An antibody Fv against a stress-response A/B barrel protein

The starting design is an antibody Fv that sits across helices, strands and loops of its target, a stress-response A/B barrel domain-containing protein from an unclassified Polynucleobacter.

Target: MKSTVANVAGYHHVSIYQLLPTALGASRTENTVKLRNWLNQIVANSPEIIGFELIQGNDSSDSANNILMRVVYRNTDGLAKTRSNPEHQKMMAWFSQVSDSKRMNVDYWVSA

Starting design: VH: QVQLLESGAELARPGASVKLSCKASGYTFSGFFMQWVRQRPGQGLEWIGAILPNNGITRYSQKFKGKATLTADTSSSTASMQLSSLASEDSAVYYCARLGEALDYWGQGTSVTVSS VL: DIQMTQSPSSLSASLGGKVTITCKANQDISSYLAWYQHKPGKGPRLLIYYADKLASGISSRFSGSGSGRDYSFSISNLEPEDAATYYCLQDYSYPFTFGGGTKLEIK

Backbone model:
Amino acid sequence: MKSTVANVAGYHHVSIYQLLPTALGASRTENTVKLRNWLNQIVANSPEIIGFELIQGNDSSDSANNILMRVVYRNTDGLAKTRSNPEHQKMMAWFSQVSDSKRMNVDYWVSA
Amino acid sequence: QVQLLESGAELARPGASVKLSCKASGYTFSGFFMQWVRQRPGQGLEWIGAILPNNGITRYSQKFKGKATLTADTSSSTASMQLSSLASEDSAVYYCARLGEALDYWGQGTSVTVSS
Amino acid sequence: DIQMTQSPSSLSASLGGKVTITCKANQDISSYLAWYQHKPGKGPRLLIYYADKLASGISSRFSGSGSGRDYSFSISNLEPEDAATYYCLQDYSYPFTFGGGTKLEIK
């Protein structure tokens, strides 16, 4: 019935993480905007990525400030291609300074 | 089944603008990049640009920056391309195509003719 | 920008025969290469993706091969419906670029 990026056929990389309340002289809100903009630029230059969403969790003690990121790649070679992209590497270095170290990831195929 | 239905032929004068549409069905429209490609008479295929409908991310060929503007309306599952400041060189057939494992589904094409 | 050189530009062949078309990139494109059939009045049709993967619903008479910069596409047991223009596309990086095309005539 309802279609989402989660149902897109491809190789899915799903991350759940939280940004720090303050990092590098900026608030969580400011760093979230920077993250979105940087991810959008990478996605726009990465034809190996066929789907993308970034979902903020509702405020609560269990989901407060959690972000769910889904990147759908054409295949596993696509994930490797993105990881070798210098702009992505630069973003990840910045991300390590503004995020909680408790990031969780899962990768899996969704078949057509 | 996946289908992309493009709008009808356009006849325009130099300097005008046209807006072409591509209505998608049979798949999650918002979740796939939509691409635009053209073919001028007697020429091969040229890539114009891409849009991801769920957040409006766009990428343009350098040649078409300022010429083409891509938009998407997820509520109607419709991607659109506006071509501005039309000139005779813009006369072509314009295709939309979905990016999956490749450009796997294409529209029938919309003919644009620019004449004085 | 990645340039694609497609050969030959035109080709004539007999029913039941086999043809081979090539595309060469000016840099390594890591098998991000697709092949399309294009007939007048219709949108292009995907035949082969990622250099050698057969697209859904496409006859196994169509095949692709290659890596790096050099790619080939073949049609076996030619049928009248195979008369068309064929294009390669690199989808490794933006901007996507097509080969110049090969017009196939069936005699």
């Amino acid at each position: 019935m309802k279609s989402t990026v989660a149902n897109v056929a491809g190789y899915h990389h799903v991350s759940i993480y939280q940004l720090l309340p303050t990092a590098l002289g900026a608030s969580r809100t400011e760093n979230t905007v920077k993250l979105r903009n940087w991810l959008n630029q990478i996605v726009a230059n990465s034809p190996e990525i066929i789907g993308f969403e970034l979902i903020q969790g509702n405020d609560s003690s269990d989901s407060a400030n959690n972000i769910l990121m889904r990147v759908v790649y054409r295949n596993t070679d696509g994930l490797a291609k993105t990881r070798s992209n210098p702009e992505h590497q630069k973003m990840m270095a910045w991300f390590s300074q503004v995020s909680d170290s408790k990031r969780m990831n899962v990768d899996y195929w969704v078949s057509a | 089944q996946v289908q992309l239905l493009e709008s009808g032929a356009e006849l325009a004068r130099p300097g005008a603008s046209v807006k072409l549409s591509c209505k998608a069905s049979g798949y999650t429209f918002s979740g796939f990049f939509m691409q635009w490609v053209r073919q001028r008479p007697g020429q091969g295929l040229e890539w114009i640009g891409a849009i991801l409908p769920n957040n409006g991310i766009t990428r343009y060929s350098q040649k078409f920056k300022g010429k083409a503007t891509l938009t998407a309306d997820t509520s109607s599952s419709t991607a659109s391309m506006q071509l501005s400041s039309l000139a005779s060189e813009d006369s072509a057939v314009y295709y939309c195509a979905r990016l999956g494992e490749a450009l796997d589904y294409w529209g029938q094409g919309t003919s644009v003719t620019v004449s004085s | 920008d990645i340039q694609m050189t497609q050969s030959p530009s035109s080709l004539s062949a007999s029913l039941g025969g086999k043809v081979t078309i090539t595309c060469k990139a000016n840099q390594d494109i890591s098998s991000y290469l697709a092949w399309y059939q294009h007939k007048p009045g219709k949108g292009p049709r995907l035949l082969i993706y990622y250099a050698d993967k057969l697209a859904s619903g496409i006859s196994s008479r169509f095949s692709g091969s290659g890596s790096g910069r050099d790619y080939s596409f073949s049609i076996s047991n030619l049928e009248p419906e195979d008369a068309a223009t064929y294009y390669c596309l690199q989808d490794y990086s933006y901007p996507f670029t097509f080969g110049g095309g090969t017009k196939l005539e069936i005699k």

Numbering is sequential along each chain. Antibody residues carry the label VH or VL, and unlabelled residues belong to the target. VH covers Val8, Val43 and Ile50 with nonpolar side chains and reaches the strand at Phe52, while VL lies against Pro47, Arg74 and Lys81. All structures and effects here come from computation, not experiment.

1. Problem: Do VH G100A and VL Y50E cost us anything in predicted binding? Solution: No, the mutant gains binding in the model. VH Gly100 only brushes Ile50 and Arg74, whereas VH Ala100 makes a backbone hydrogen bond to Arg74. VL Glu50 hydrogen-bonds to Asn75, replacing the tyrosine's bond to Asp77, and VH Phe32 now packs against Ile50. Neither change can be credited alone, and both are carried forward.

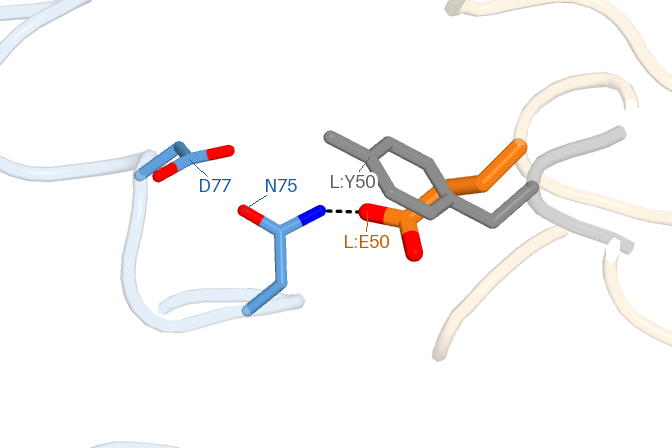
VL Y50E near Asn75 and Asp77, with the old side chain gray, the new one orange and target residues blue. In every panel, a dashed line is a polar contact in that particular model; the text goes by what most predictions agree on, which may be fewer bonds.

2. Problem: VH F32W and I57T with VL Y32E and F96W would impair recognition of the target. True? Solution: True, predicted recognition is severely impaired, and no reliable pose emerges. Previously, VH Phe32 rests on Val8 and Ile50, VH Ile57 on Asn40, Val43 and Ala44, VL Tyr32 on Lys81, and VL Phe96 on Pro47. Altering four packing residues together may be too disruptive, and the mutant is dropped.

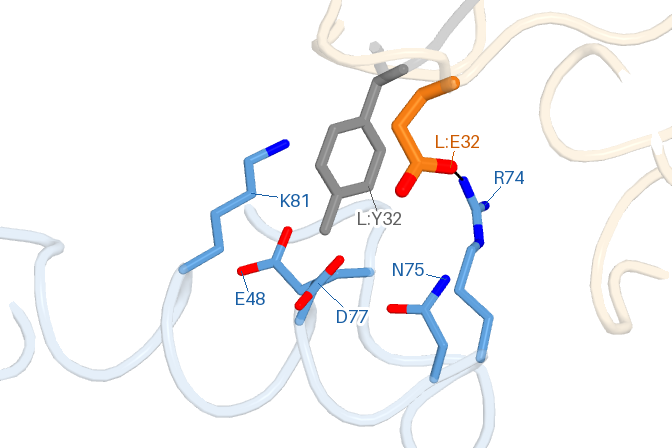
VL Y32E with Arg74, Asn75, Asp77 and Lys81.

3. Problem: Does the mutant with VH N54S, T58V and L99V and VL F96Y show enhanced affinity over the best design so far? Solution: No, predicted affinity is greatly diminished. The shorter VH Ser54 loses the asparagine's hydrogen bond to the Phe52 backbone. VH Val58 still grazes Ala44, VH Val99 keeps Ile50, and VL Tyr96 keeps Pro47 while adding a hydrogen bond to Arg74. However, VH Ala100 and VH Glu101 lose their backbone bonds to Arg74, and VH Phe32 leaves Ile50. Together these losses probably outweigh the gain.

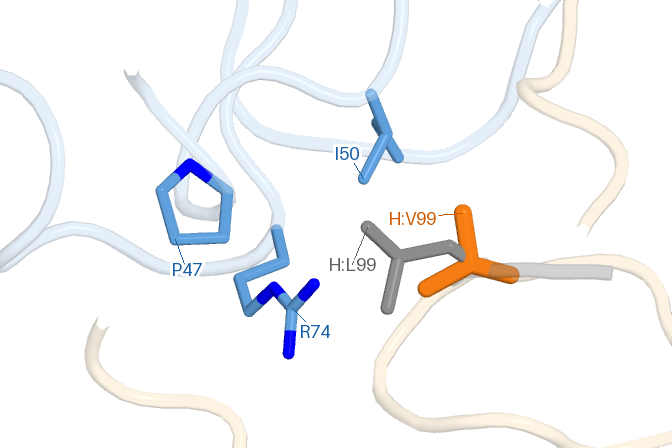
VH L99V with Pro47, Ile50 and Arg74.

4. Problem: Rate VH T28S with VL Y32N, Y92Q and Y94F: helps, hurts, or neutral? Solution: It hurts predicted binding badly. VH Ser28 gains a hydrogen bond to the Thr4 backbone, but three VL tyrosines are gone. VL Asn32 and VL Gln92 no longer pack against Lys81, though the latter keeps its backbone bond, and VL Phe94 holds Asn45 and Pro47 but loses Ala44. VH Phe32 also leaves Ile50. The thinner packing is a plausible cause.

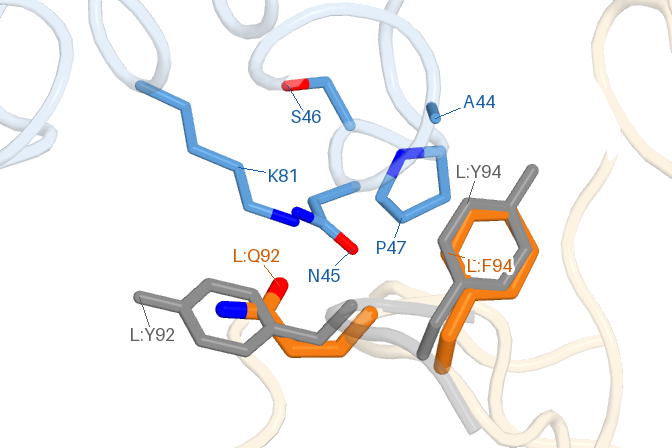
VL Y94F and Y92Q with Ala44, Asn45, Pro47 and Lys81.

5. Problem: Does combining VH S30T, L52H, I57H and A100Y improve binding, or is it a liability? Solution: It is a serious predicted liability, leaving no trustworthy pose. VH Ser30 has little contact to lose, but histidines replace VH Leu52 on Phe52 and VH Ile57 on the helix around Val43. A tyrosine also replaces VH Ala100 beside Arg74. Polar rings may suit those greasy contacts poorly, although no single culprit can be identified.

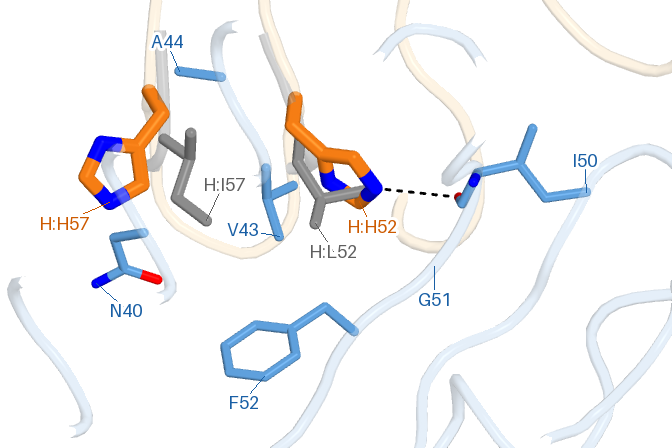
VH I57H and L52H with Asn40, Val43, Ala44 and Phe52.

6. Problem: Do VH E101Q and VL D91K cost us anything in binding? Solution: Yes, much predicted binding is lost. VL Asp91 packs against Arg74 and makes a salt bridge and a backbone hydrogen bond with it, whereas VL Lys91 brings a like charge close. VH Gln101 packs on Arg74 and bonds to its backbone and that of Ala9, and VL Glu50 picks up a salt bridge to Arg74. Meanwhile VH Ala100 loses Arg74 and VH Phe32 loses Ile50. The charge reversal is the likeliest cause, though it is not tested alone.

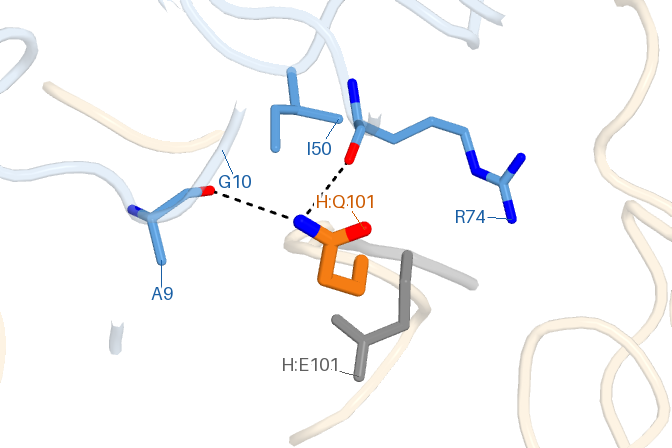
VH E101Q with Ala9, Gly10, Ile50 and Arg74.

7. Problem: VH F32Y would impair recognition of the target. True? Solution: Not true, recognition is predicted to improve. The ring stays on Val8 but gives up Ile50, and the backbone bonds from VH Ala100 and VH Glu101 to Arg74 disappear. The contacts do not explain this gain. VH Tyr32 is carried forward.

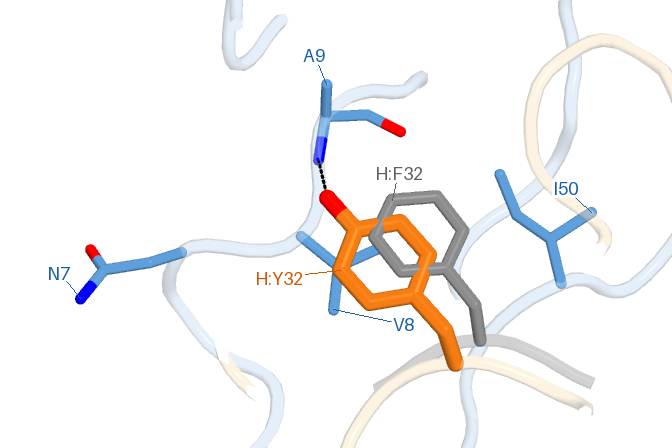
VH F32Y with Asn7, Val8, Ala9 and Ile50.

8. Problem: Does the VH F33L mutant show enhanced affinity over the best design so far? Solution: No, computed affinity is diminished. VH Phe33 spans Val43 and Ile50, while the leucine reaches only Ile50. VH Glu101 regains its backbone bond to Arg74, yet the broad ring seems to matter more, so it stays.

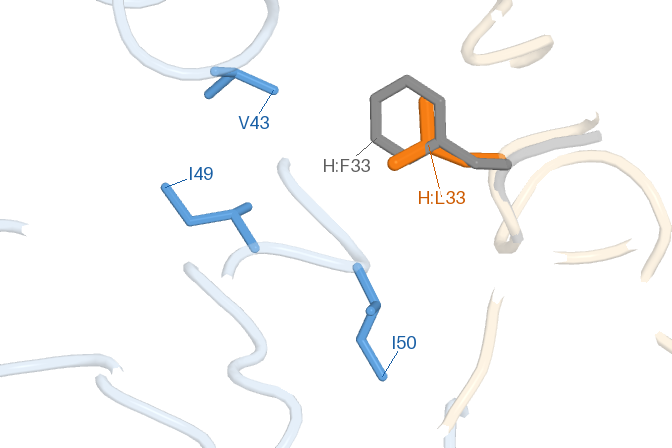
VH F33L with Val43, Ile49 and Ile50.

9. Problem: Rate VH T28L, Y32W, N54V and R59E together: helps, hurts, or neutral? Solution: They hurt severely in the prediction, and the complex cannot be placed with confidence. Larger side chains replace VH Thr28 on Thr4 and VH Tyr32 on Val8. A valine side chain cannot reproduce the hydrogen bond from VH Asn54 to Phe52, and the charge of VH Arg59, the partner of Asn45, is reversed. Any of these could contribute.

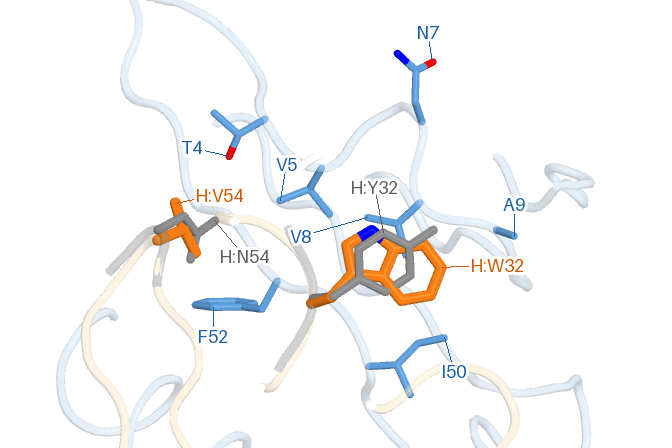
VH Y32W and N54V, laid onto the earlier design's pose, with Thr4, Val8, Ile50 and Phe52.

10. Problem: Do VH Y32F, N54D and A100N with VL Y32R improve binding, or are they a liability? Solution: They are a major liability in the model. VL Arg32 still packs on Arg74 but sets positive charge beside it and loses the tyrosine's contact with Lys81. VH Asp54 loses the bond to the Phe52 backbone, perhaps because aspartate lacks an amide donor. VH Phe32 keeps Val8 and VH Asn100 gains a backbone bond to Arg74, but VH Phe33 and VH Leu99 both come off Ile50. The damage may well be shared.

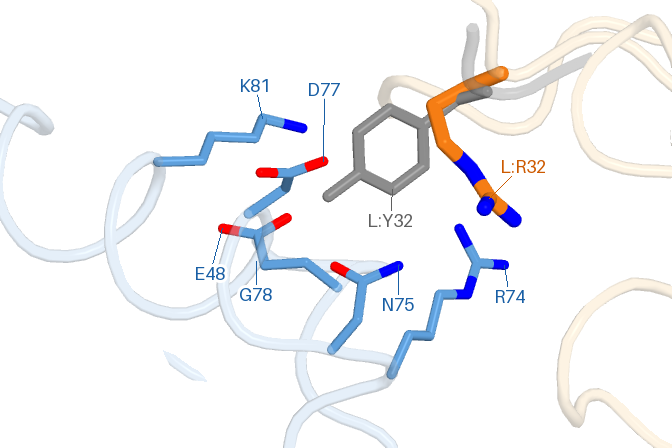
VL Y32R with Arg74, Asn75, Gly78 and Lys81.

11. Problem: Does VL F96L cost us anything in binding? Solution: No cost; predicted binding holds about level. Leucine packs on Pro47 as phenylalanine does, suggesting that this contact does not need an aromatic ring. With no clear gain, VL Phe96 remains.

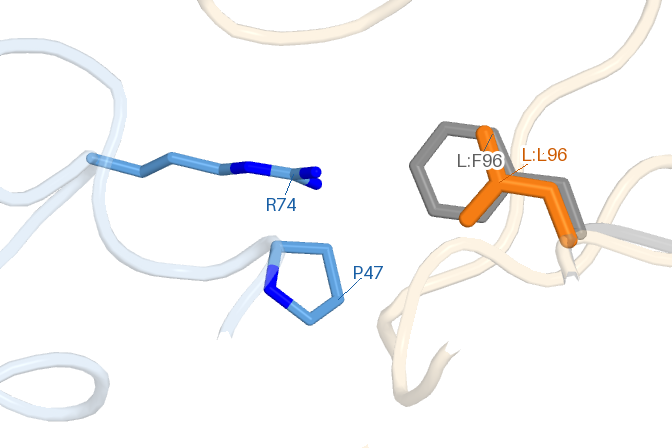
VL F96L with Pro47 and Arg74.

12. Problem: VL Y94A would impair recognition of the target. True? Solution: True, modelled recognition is strongly impaired. VL Tyr94 lies across Ala44, Asn45 and Pro47, where a helix runs into a loop, and alanine scarcely reaches Pro47. VL Tyr32 also slips off Arg74, and a new bond from VH Arg59 to the Ala44 backbone does not compensate. This single change points to the large side chain as an anchor.

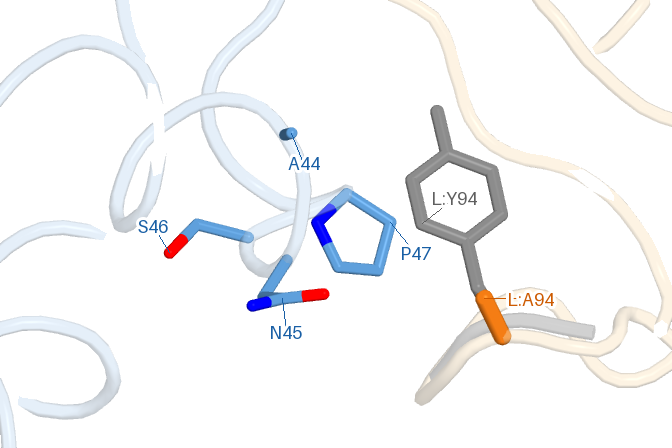
VL Y94A with Ala44, Asn45, Ser46 and Pro47.

13. Problem: Does the VH N55E mutant show enhanced affinity over the best design so far? Solution: Yes, predicted affinity is enhanced. VH Asn55 makes only glancing contact with Asn40 and Phe52. The glutamate forms a salt bridge with Arg36, packs along Phe52 and Glu53, and hydrogen-bonds to the Leu54 backbone. Its extra length and negative charge appear to let it engage both helix and strand, and it is kept.

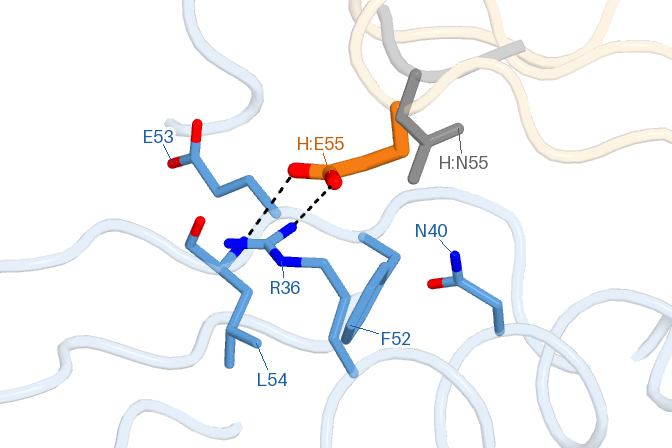
VH N55E with Arg36, Phe52, Glu53 and Leu54.

14. Problem: Rate VH A100H: helps, hurts, or neutral? Solution: It is neutral in the prediction. VH Ala100 by now only skims Ile50 and Arg74. The histidine packs on Ala9 and bonds to its backbone, and VH Ser30 meets Thr4. The cost of burying a polar ring may offset these additions, and the alanine stays.

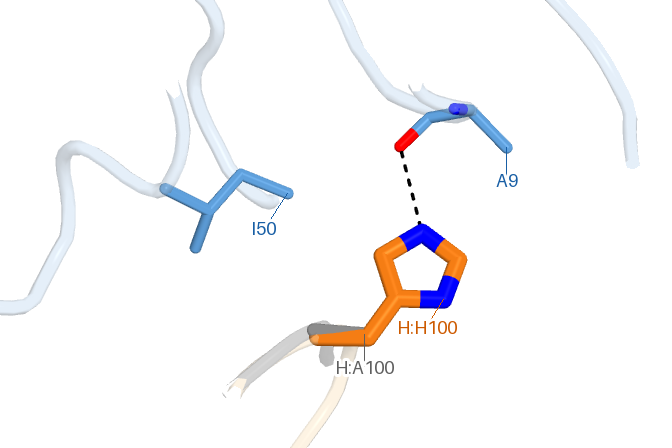
VH A100H with Ala9 and Ile50.

15. Problem: Do VH T28A, G31A and E101F with VL S93D improve binding, or are they a liability? Solution: They improve predicted binding. VH Ala28 gives up Ser3, while VH Ala31 packs on Val5, which the glycine hardly touches. VH Phe101 trades a backbone bond to Arg74 for packing across Ala9, Gly10 and Arg74. VL Asp93 forms a salt bridge with Lys81, where the serine merely grazes Pro47. VL Tyr32 gains hydrogen bonds to Asn75 and the Gly78 backbone, and VH Glu55 loses Glu53. Added packing and charge pairing probably contribute, and all four changes are kept as a group.

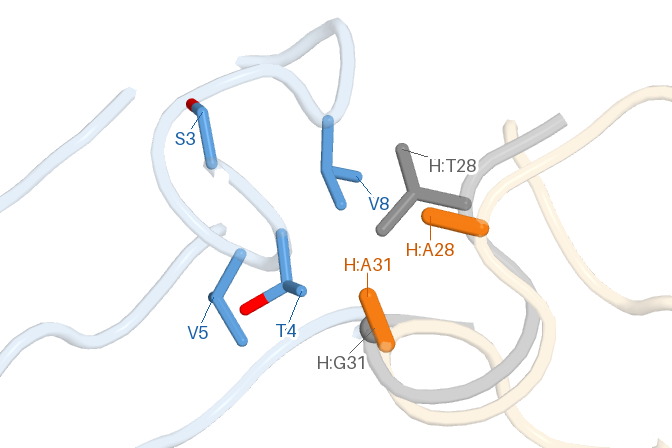
VH G31A and T28A with Ser3, Thr4, Val5 and Val8.

This last mutant is the best design overall, with a confidently modelled interface and far better predicted binding than the start. It carries VH T28A, G31A, F32Y, N55E, G100A and E101F, and VL Y50E and S93D.

Final design: VH: QVQLLESGAELARPGASVKLSCKASGYAFSAYFMQWVRQRPGQGLEWIGAILPNEGITRYSQKFKGKATLTADTSSSTASMQLSSLASEDSAVYYCARLAFALDYWGQGTSVTVSS VL: DIQMTQSPSSLSASLGGKVTITCKANQDISSYLAWYQHKPGKGPRLLIYEADKLASGISSRFSGSGSGRDYSFSISNLEPEDAATYYCLQDYDYPFTFGGGTKLEIK

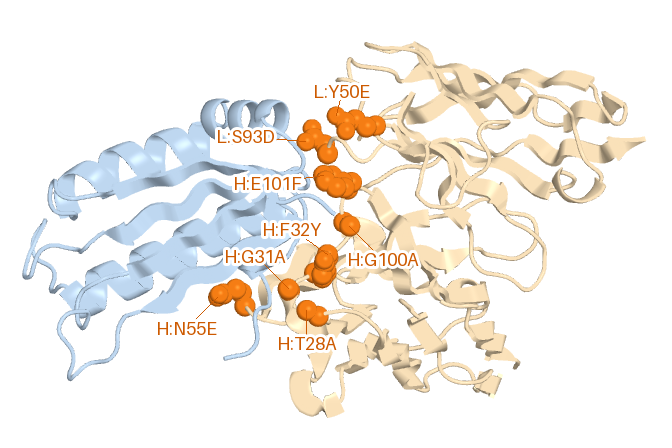
The final complex, with the target pale blue, the binder pale orange and side chains that differ from the start as orange spheres.

The predictions favor acidic partners for the target's basic residues: VH Glu55 for Arg36, VL Asp91 for Arg74 and VL Asp93 for Lys81, although only the first is tested alone. They also favor aromatic cover, with VH Tyr32 on Val8, VH Phe33 across Val43 and Ile50, and VL Tyr94 over Asn45 and Pro47. Evidence from combined changes supports VH Phe101 and VL Tyr32 around Arg74, VL Tyr92 on Lys81, nonpolar VH Ile57 on the helix, and the amide of VH Asn54 at the Phe52 backbone. VL position 96 tolerates leucine, and VH position 100 tolerates histidine. The predictions argue against shrinking VH Phe33 or VL Tyr94, placing positive charge beside Arg74, or giving up established packing for an extra hydrogen bond.